# Shaping an antibody against ribosomal protein uS8

The target is small ribosomal subunit protein uS8 from Nitrosopumilus maritimus: MPATNILANLFVTLYNNETRRKGECTILPTSKLGIEVLKTLQKDGYIGEFEHIDDKRGGKFKIKLLAKITKCGAISPRFKVKTDEFNNWEQQYLPAYDRGMLLVTTNQGVMSHHEATQKGIGGFLIGYVY

The starting antibody Fv, numbered sequentially along each chain, is: VH: QVQLQESGPGLVKPSETLSLTCTVSGFSLKLLIIHWVRQAPGKGLEWLGVIASSGNTAYNTPFTSRLTISVDTSKNQFSLKLSSVTAADTAVYYCARQLKLAFDHWGQGTLVTVSS VL: EIVLTQSPDFQSVTPKEKVTITCRASQSVINNLHWYQQKPDQSPKLLIKHASTLVSGIPSRFSGSGSGTDFTLTINSLEAEDAATYYCQQSFDGPLTFGQGTKLEIK

Computed backbone of the complex, before any changes:
């Protein structure tokens, strides 16, 4: 059975290709949540440009890699986080203060915990990268 | 220095509710992530679920209808309730702290026997 | 759910010899794989975290290796107190799962 956790597959692909020092990778399958995660990773400089490719099987994304990812992963379960709790969660998932980011799904979309903190909003933790 | 201790009745009758408490002390983090794991006699380890001290939980699929995990943050006490128990629920029950994805501290465990 | 399969299920070992225990995951867990030791009538004890990081206080004869789906726990020179059951555990995706265990006995 193929994995049904789209974020887990996304992070495995990013990690494997970064550790092999590849310049790009392809993510299958495509989802709205996965797209929002990719936009957030790009915004914070962890990946480069990515483009959608229609391949008659639900599409895929080709992603430019920047050698900026040491480790990444999904957070399971997706813990609820209040705006004043992000520092506590950094200690659980990130290697050092001010290194890396938590991916947060909010009522305003997916964003980094830095952006969520700045906006004063909470949400649910879905992943980490550093 | 971190300590976890499970407590609760050792004997529970079939169809009743198993209730356990995990008390955590000596912690250095404000956010605690506590897992419940059980081990039937002579068997391996089975993950039951997790709670963060902020209140959010997740349960292993077979237990979603019977399991409730909760926290009293004023006492750093984490509770497990498993309803409608049968002999298959006889096990040693552990609580464990997650730090950076690993279970770095475990309680001593408490045996719960389900018997008439 | 991610299935972890350990090998062997049981091994009887002479002191001072090298022991290797393997854990295979049904899908990649990256390096989110941890090893625990459980002695009779005791709770599990964390030995190795993140595939290869030795936990403070654990003897240096223990080491871990691997990434992705194939992982190994090695005891380079077995001591009598190492008789125990060893479990791998993945923390990559829920539900969290353990291997079935590998029991080591001393000859």
């Amino acid at each position: 059975m193929p994995a049904t956790n789209i974020l887990a597959n996304l992070f495995v692909t990013l990690y494997n290709n970064e550790t092999r020092r590849k310049g790009e990778c392809t993510i299958l399958p495509t989802s709205k949540l996965g797209i929002e995660v990719l936009k957030t990773l790009q915004k914070d400089g962890y990946i480069g440009e990515f483009e959608h490719i229609d391949d008659k099987r639900g599409g895929k994304f080709k992603i430019k890699l920047l050698a900026k990812i040491t480790k990444c992963g999904a957070i399971s379960p997706r813990f609820k986080v209040k705006t004043d709790e992000f520092n506590n969660w950094e200690q659980q998932y990130l290697p050092a203060y001010d290194r890396g980011m938590l991916l947060v799904t909010t009522n305003q979309g997916v964003m980094s915990h830095h952006e969520a903190t700045q906006k004063g909003i909470g949400g649910f933790l879905i992943g980490y990268v550093y | 220095q971190v300590q976890l201790q499970e407590s609760g009745p050792g004997l529970v009758k079939p169809s009743e509710t198993l209730s356990l408490t995990c008390t955590v002390s000596g912690f250095s983090l404000k956010l605690l992530i506590i897992h419940w794991v059980r081990q039937a006699p002579g068997k391996g380890l089975e993950w039951l679920g997790v709670i963060a001290s902020s209140g959010n939980t997740a349960y292993n699929t077979p237990f979603t209808s019977r399991l409730t995990i909760s926290v009293d943050t004023s006492k750093n006490q984490f509770s497990l309730k498993l309803s409608s128990v049968t002999a298959a629920d006889t096990a040693v029950y552990y609580c464990a702290r997650q730090l950076k994805l690993a279970f770095d501290h475990w309680g001593q465990g408490t045996l719960v026997t389900v018997s008439s | 759910e991610i299935v972890l399969t350990q090998s062997p299920d049981f091994q009887s070992v002479t002191p001072k010899e090298k022991v290797t225990i393997t854990c295979r995951a049904s899908q990649s867990v990256i390096n989110n794989l941890h090893w625990y030791q459980q002695k009779p009538d005791q709770s599990p004890k964390l030995l190795i975290k993140h595939a290869s990081t030795l936990v403070s206080g654990i003897p240096s004869r223990f080491s871990g290796s691997g990434s992705g789906t194939d992982f190994t726990l090695t005891i380079n020179s077995l001591e009598a107190e190492d008789a125990a059951t060893y479990y791998c555990q993945q923390s990559f995706d829920g539900p969290l799962t353990f291997g079935q265990g590998t029991k080591l006995e001393i000859k």

The target site includes a helix bearing A8, V12 and Y15, a stretch from K71 to K80, and a helix bearing W89, Q92 and Y93. All structures and binding outcomes here are computed, not measured. Each round mutates the baseline, our best design so far.

## Heavy-chain S54→P + light-chain I30→Y + D93→S

Light-chain I30 rests against target V12 and Y15; the other two residues only graze the target. Is this variant an improvement? No, it is predicted to be a large step backward.

The tyrosine hydrogen-bonds to target N9 and the new serine to N5, but the Y15 contact disappears, as does light-chain N31's bond to target K71. The larger ring may unsettle its loop.

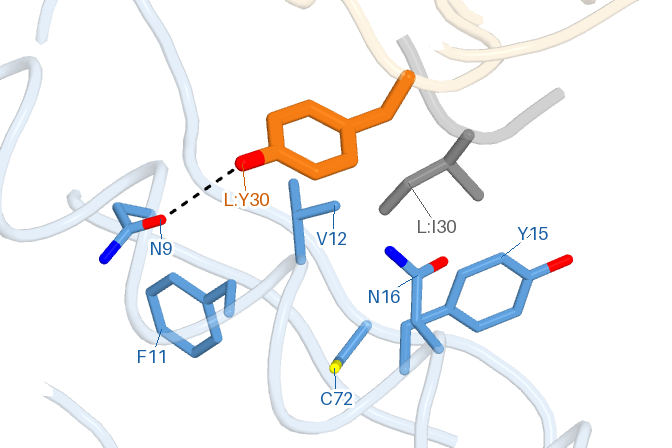
Light-chain I30→Y near target N9, V12 and Y15, with the old side chain gray, the new orange and the target blue. Throughout, dashed lines are the polar contacts of just the one model drawn; the text goes by what most predictions agree on, which may be fewer bonds.

## Heavy-chain A52→Y + Q98→T + L99→S

Heavy-chain A52 sits against target F79 and W89, while the other two brush Q92. How does this variant fare? Far worse, by prediction.

No reliable pose emerges. Tyrosine may not fit the alanine's space, though its effect is not isolated.

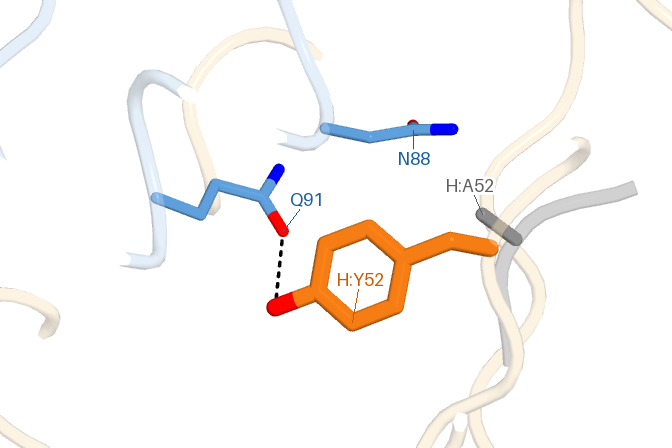
Heavy-chain A52→Y near target N88 and Q91, with the old binder overlaid on the new pose.

## Light-chain I30→Q + N31→E + G94→Q

The isoleucine covers target V12 and Y15, the asparagine bonds to K71, and the glycine's backbone bonds to S76. What's the verdict? Unfavourable, with much weaker predicted binding.

Light-chain Q94 bonds to target S76, but Q30 leaves target V12 and E31 scarcely reaches K71. Lost hydrophobic cover may matter, and a nearby opposite charge evidently guarantees no salt bridge.

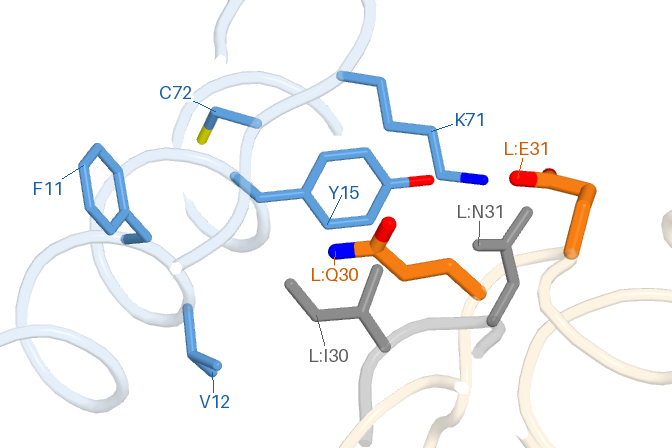
Light-chain I30→Q + N31→E near target V12, Y15 and K71.

## Heavy-chain N56→D + F103→L + light-chain N32→D

Heavy-chain N56 contacts target R78 through K80, and light-chain N32 bonds to target K71 and Y128; the phenylalanine makes no lasting contact. Would ordering this variant give us a better binder? Yes, the prediction says so, and it becomes the baseline.

Light-chain D32 forms a salt bridge with target K71, while heavy-chain D56 bonds to target K80's backbone. Charge pairing plausibly helps, but all three mutations arrive together.

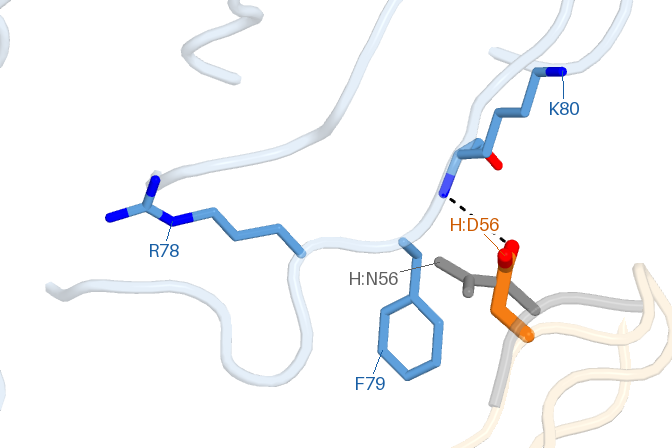
Heavy-chain N56→D beside target R78, F79 and K80.

## Heavy-chain L29→Y + K30→R + K100→G

Heavy-chain K100 bonds to the target backbone at Q91, Q92 and L94; the others skim the surface. Is binding impaired? Yes, predicted binding weakens.

The tyrosine meets target Q91, but the glycine keeps only a bond to Q92. Losing lysine's hydrogen-bond donor probably hurts.

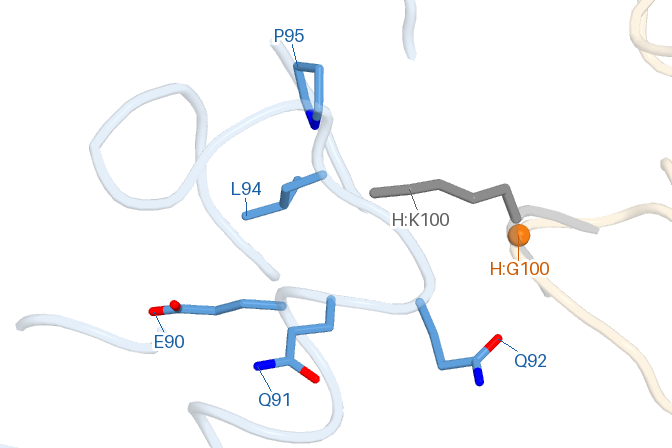
Heavy-chain K100→G near target Q91, Q92 and L94.

## Heavy-chain K30→R + A58→H + K100→G

The same two lysines change, now with the alanine that touches target P77. Is this an improvement? No, it is a predicted step backward.

Histidine adds contact with target F79, yet the bonds to Q91 and L94 vanish again. That implicates the glycine, although both rounds also share the arginine.

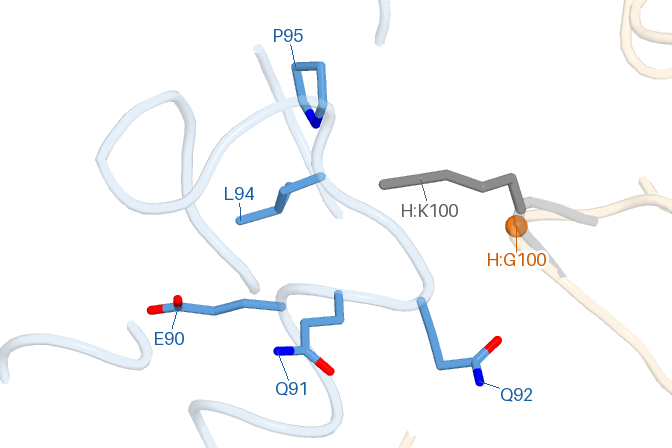
Heavy-chain K100→G beside target Q91, L94 and P95.

## Heavy-chain T57→F + A58→F + light-chain D93→H

The alanine touches target P77, the threonine grazes it, and the aspartate lies loosely near T4 and N5. How does this variant fare? About equally in the prediction, so the baseline stays.

Heavy-chain F58 reaches target F79 and light-chain H93 bonds to target N5. These added contacts bring no evident benefit.

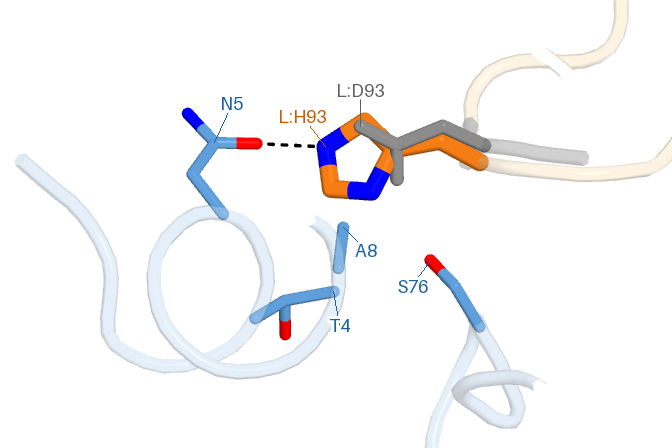
Light-chain D93→H near target T4 and N5.

## Heavy-chain L101→K + light-chain H50→Y + G94→Q

The leucine lies against target Y93; the histidine and glycine skim K71 and S76, respectively. What's the verdict? Unfavourable, with weaker modelled binding.

The lysine retains target Y93 and bonds to Y128, and the glutamine bonds to S76, but packing against W89, K80 and K71 diminishes. Burying a positive charge near target K71 may be costly.

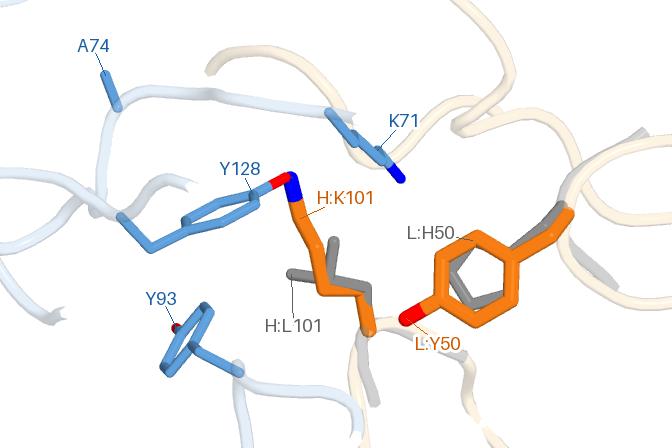
Heavy-chain L101→K + light-chain H50→Y near target K71, Y93 and Y128.

## Heavy-chain L31→D + light-chain D32→E + D93→Q

The leucine covers target N88 and W89, light-chain D32 pairs with target K71, and light-chain D93 is barely engaged. Would ordering this give us a better binder? No, we expect a far worse one.

The pose is unresolved. Putting charge against tryptophan or lengthening the salt-bridging side chain could be responsible.

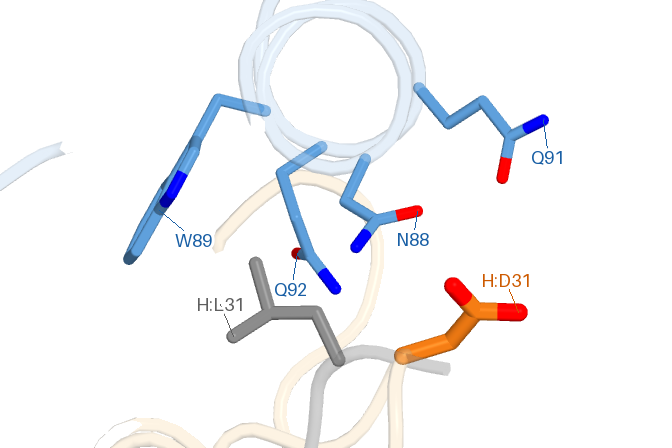
Heavy-chain L31→D near target N88 and W89.

## Heavy-chain L31→I + Q98→N + light-chain D93→W

The leucine again starts on target N88 and W89, while the glutamine and aspartate make glancing contacts. Is binding impaired? Not at all; it is predicted to be slightly enhanced, and this becomes the baseline.

Isoleucine preserves the packing, and its backbone bonds to target Q92. Tryptophan spreads over target T4, N5 and A8. Either could contribute.

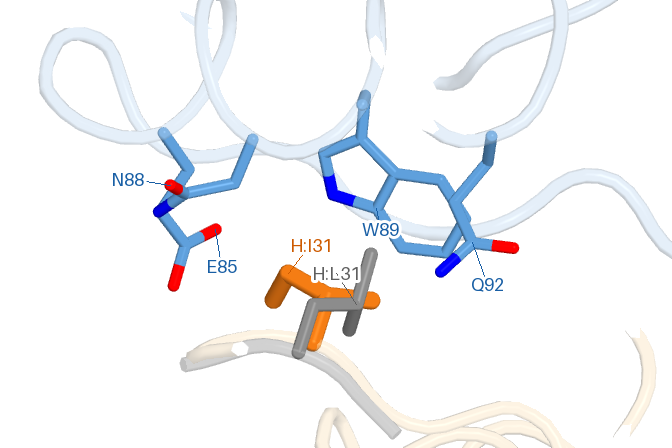
Heavy-chain L31→I near target N88, W89 and Q92.

## Heavy-chain D56→S + L101→F + light-chain W93→D

The aspartate contacts target F79 and K80, the leucine Y93, and the tryptophan T4, N5 and A8. Is this an improvement? No, the prediction is a step backward.

Serine maintains the contacts and phenylalanine adds target Y128, but the new aspartate loses A8. Heavy-chain K100 also loses its backbone bond to target Q92, perhaps displaced by its bulkier neighbour.

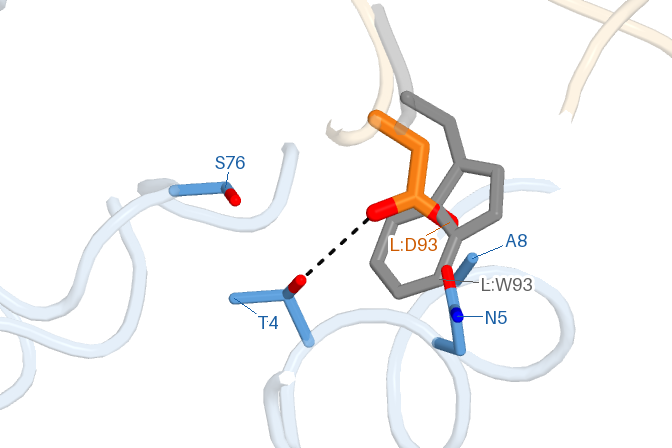
Light-chain W93→D near target T4, N5 and A8.

## Heavy-chain I33→G + light-chain I30→Y + W93→S

Heavy-chain I33 nestles against target F79, W89 and Q92; the light-chain pair covers a surface including target A8, V12 and Y15. How does this variant fare? Far worse, as computed.

No dependable pose remains, possibly because hydrophobic packing is disrupted on both chains.

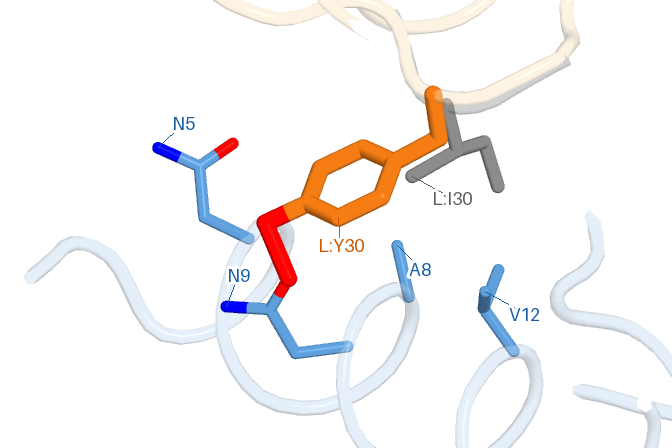
Light-chain I30→Y near target A8, N9 and V12, with the old binder overlaid on the new pose.

## Heavy-chain I33→L + V50→M + light-chain N31→Q

The isoleucine touches target F79, W89 and Q92, the valine P77, and the asparagine K71. What's the verdict? Neutral: predicted binding is about unchanged, and the baseline stays.

Leucine keeps the packing, methionine adds target F79, and glutamine bonds to Y15 instead. Similar chemistry seems tolerated.

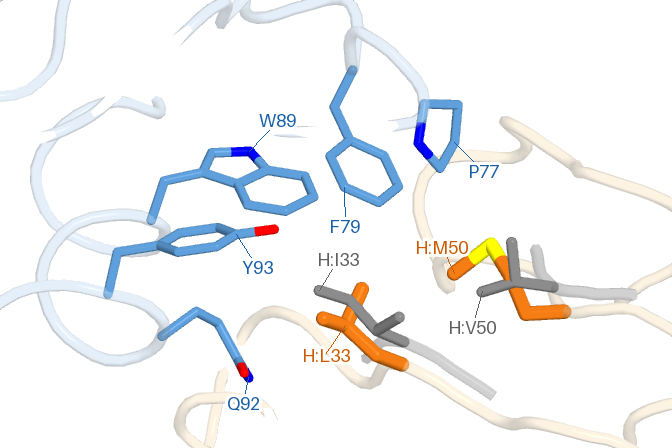
Heavy-chain I33→L + V50→M near target P77, F79 and W89.

## Heavy-chain I33→L + K100→H + light-chain I30→V

That isoleucine now changes alongside the lysine bonding to target Q92 and L94, and the isoleucine touching V12, Y15 and K71. Would ordering this give us a better binder? No, we expect an equivalent one and keep the baseline.

Both aliphatic replacements retain most of their packing. Histidine bonds to target Q91's backbone, perhaps supplying the donor that glycine lacks.

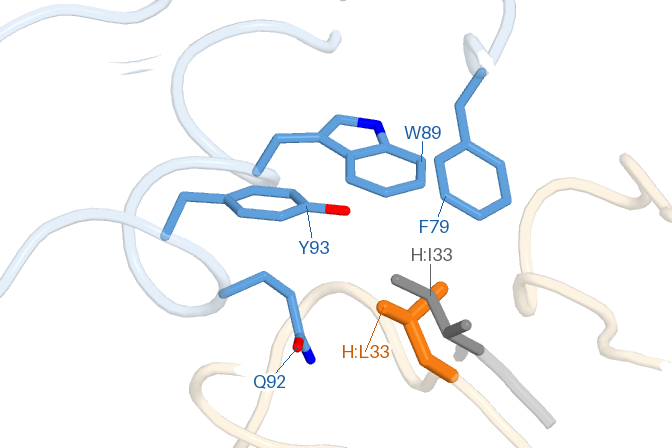
Heavy-chain I33→L near target F79, W89 and Q92.

## Heavy-chain I33→A + D56→G + light-chain F92→H

Both heavy-chain residues touch target F79, while the phenylalanine covers A8 and V12. Is binding impaired? Yes, severely, according to the prediction.

Without a trustworthy pose, we can only suspect that smaller or more polar side chains leave these hydrophobic surfaces uncovered.

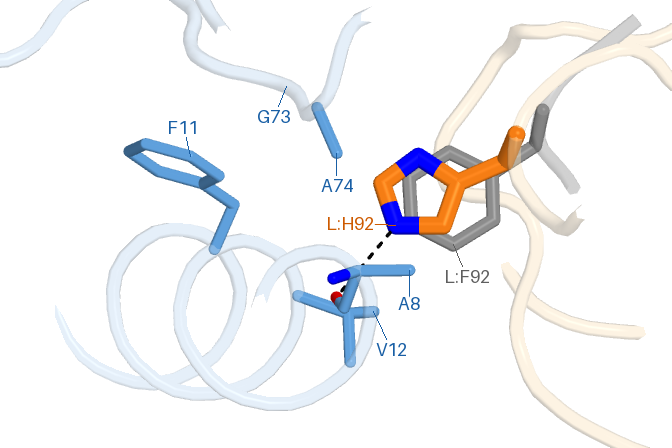
Light-chain F92→H near target A8, F11 and V12.

## Heavy-chain I33→L + D56→S + light-chain S91→T

The isoleucine meets target F79, W89 and Q92, and the aspartate F79 and K80; light-chain S91 has no stable contact. Is this an improvement? Yes, a predicted improvement, and all three mutations carry forward.

Leucine keeps the packing, serine keeps the bond to target K80's backbone, and threonine remains unengaged. The contacts do not explain the gain.

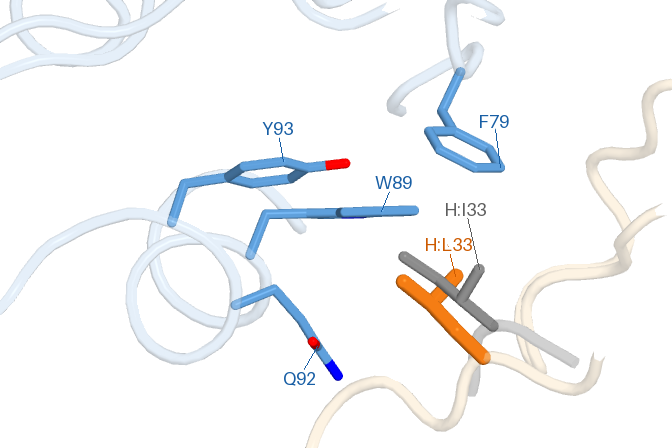
Heavy-chain I33→L beside target F79, W89 and Y93.

## Heavy-chain I31→W + A58→E + light-chain S28→L

The isoleucine contacts target N88, W89 and Q92, the alanine P77, and the serine V12. How does this variant fare? Worse, by prediction.

Tryptophan reaches target E85, glutamate S76 and leucine N16, but the pose shifts and heavy-chain L33 loses target W89 and Q92. Added bulk may pry the central packing apart.

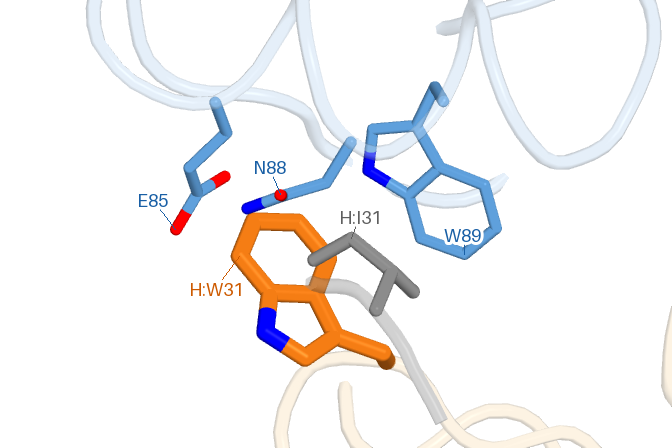
Heavy-chain I31→W near target E85, N88 and W89.

## Heavy-chain I31→L + S56→N + light-chain W93→D

The isoleucine holds target N88, W89 and Q92, the serine bonds to K80, and the tryptophan now spans N5, L7, A8, A74 and S76. What's the verdict? Unfavourable, with weaker computed binding.

Asparagine adds packing on target F79 and K80, but leucine loses the Q92 bond and aspartate contacts only N5. These losses might matter in this combination.

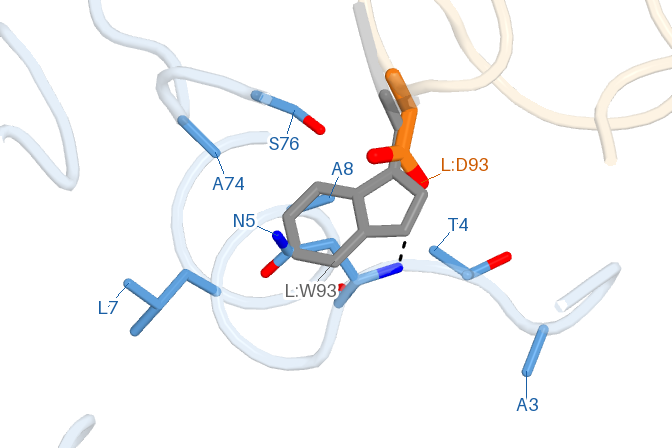
Light-chain W93→D near target N5, L7 and A8.

## Heavy-chain I31→L + light-chain T91→S + W93→D

The same isoleucine and tryptophan change, now with the unengaged threonine. Would ordering this give us a better binder? No, we expect an equivalent one, so the baseline stays.

Leucine again loses the bond to target Q92, and aspartate hardly touches anything. Those losses alone therefore seem insufficient to explain the previous round, which differs only at heavy-chain 56 and light-chain 91.

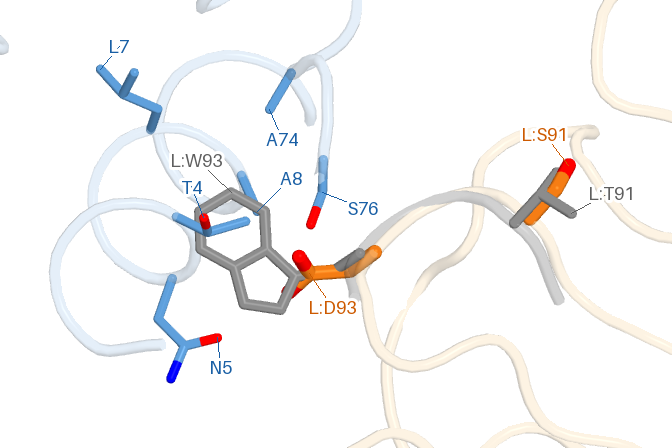
Light-chain W93→D + T91→S near target N5, A8 and S76.

## What this target wants

The best design comes from round 16 and carries heavy-chain L31→I + I33→L + N56→S + Q98→N + F103→L and light-chain N32→D + S91→T + D93→W.

It is predicted to bind far better than the start: VH: QVQLQESGPGLVKPSETLSLTCTVSGFSLKILLIHWVRQAPGKGLEWLGVIASSGSTAYNTPFTSRLTISVDTSKNQFSLKLSSVTAADTAVYYCARNLKLALDHWGQGTLVTVSS VL: EIVLTQSPDFQSVTPKEKVTITCRASQSVINDLHWYQQKPDQSPKLLIKHASTLVSGIPSRFSGSGSGTDFTLTINSLEAEDAATYYCQQTFWGPLTFGQGTKLEIK

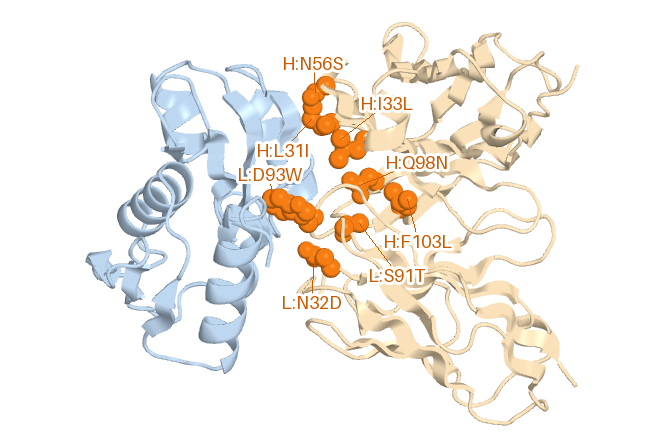
The final complex, with the target pale blue, the binder pale orange and mutated side chains as orange spheres.

The predictions favor leucine or isoleucine at heavy-chain 31 and 33, against target W89 and F79, with a small residue at heavy-chain 52 and leucine at heavy-chain 101 against target Y93. They also favor hydrogen bonds to the target backbone from serine at heavy-chain 56 and lysine or histidine at heavy-chain 100.

On the light chain, they favor an aliphatic residue at 30 and phenylalanine at 92 around target V12, plus aspartate at 32 facing target K71. Light-chain W93 packs broadly but appears dispensable.

They discourage shrinking heavy-chain 33 or 100, crowding heavy-chain 31 or 52 or light-chain 30, and putting charge into hydrophobic contacts. Because every round combines mutations, each preference remains an inference.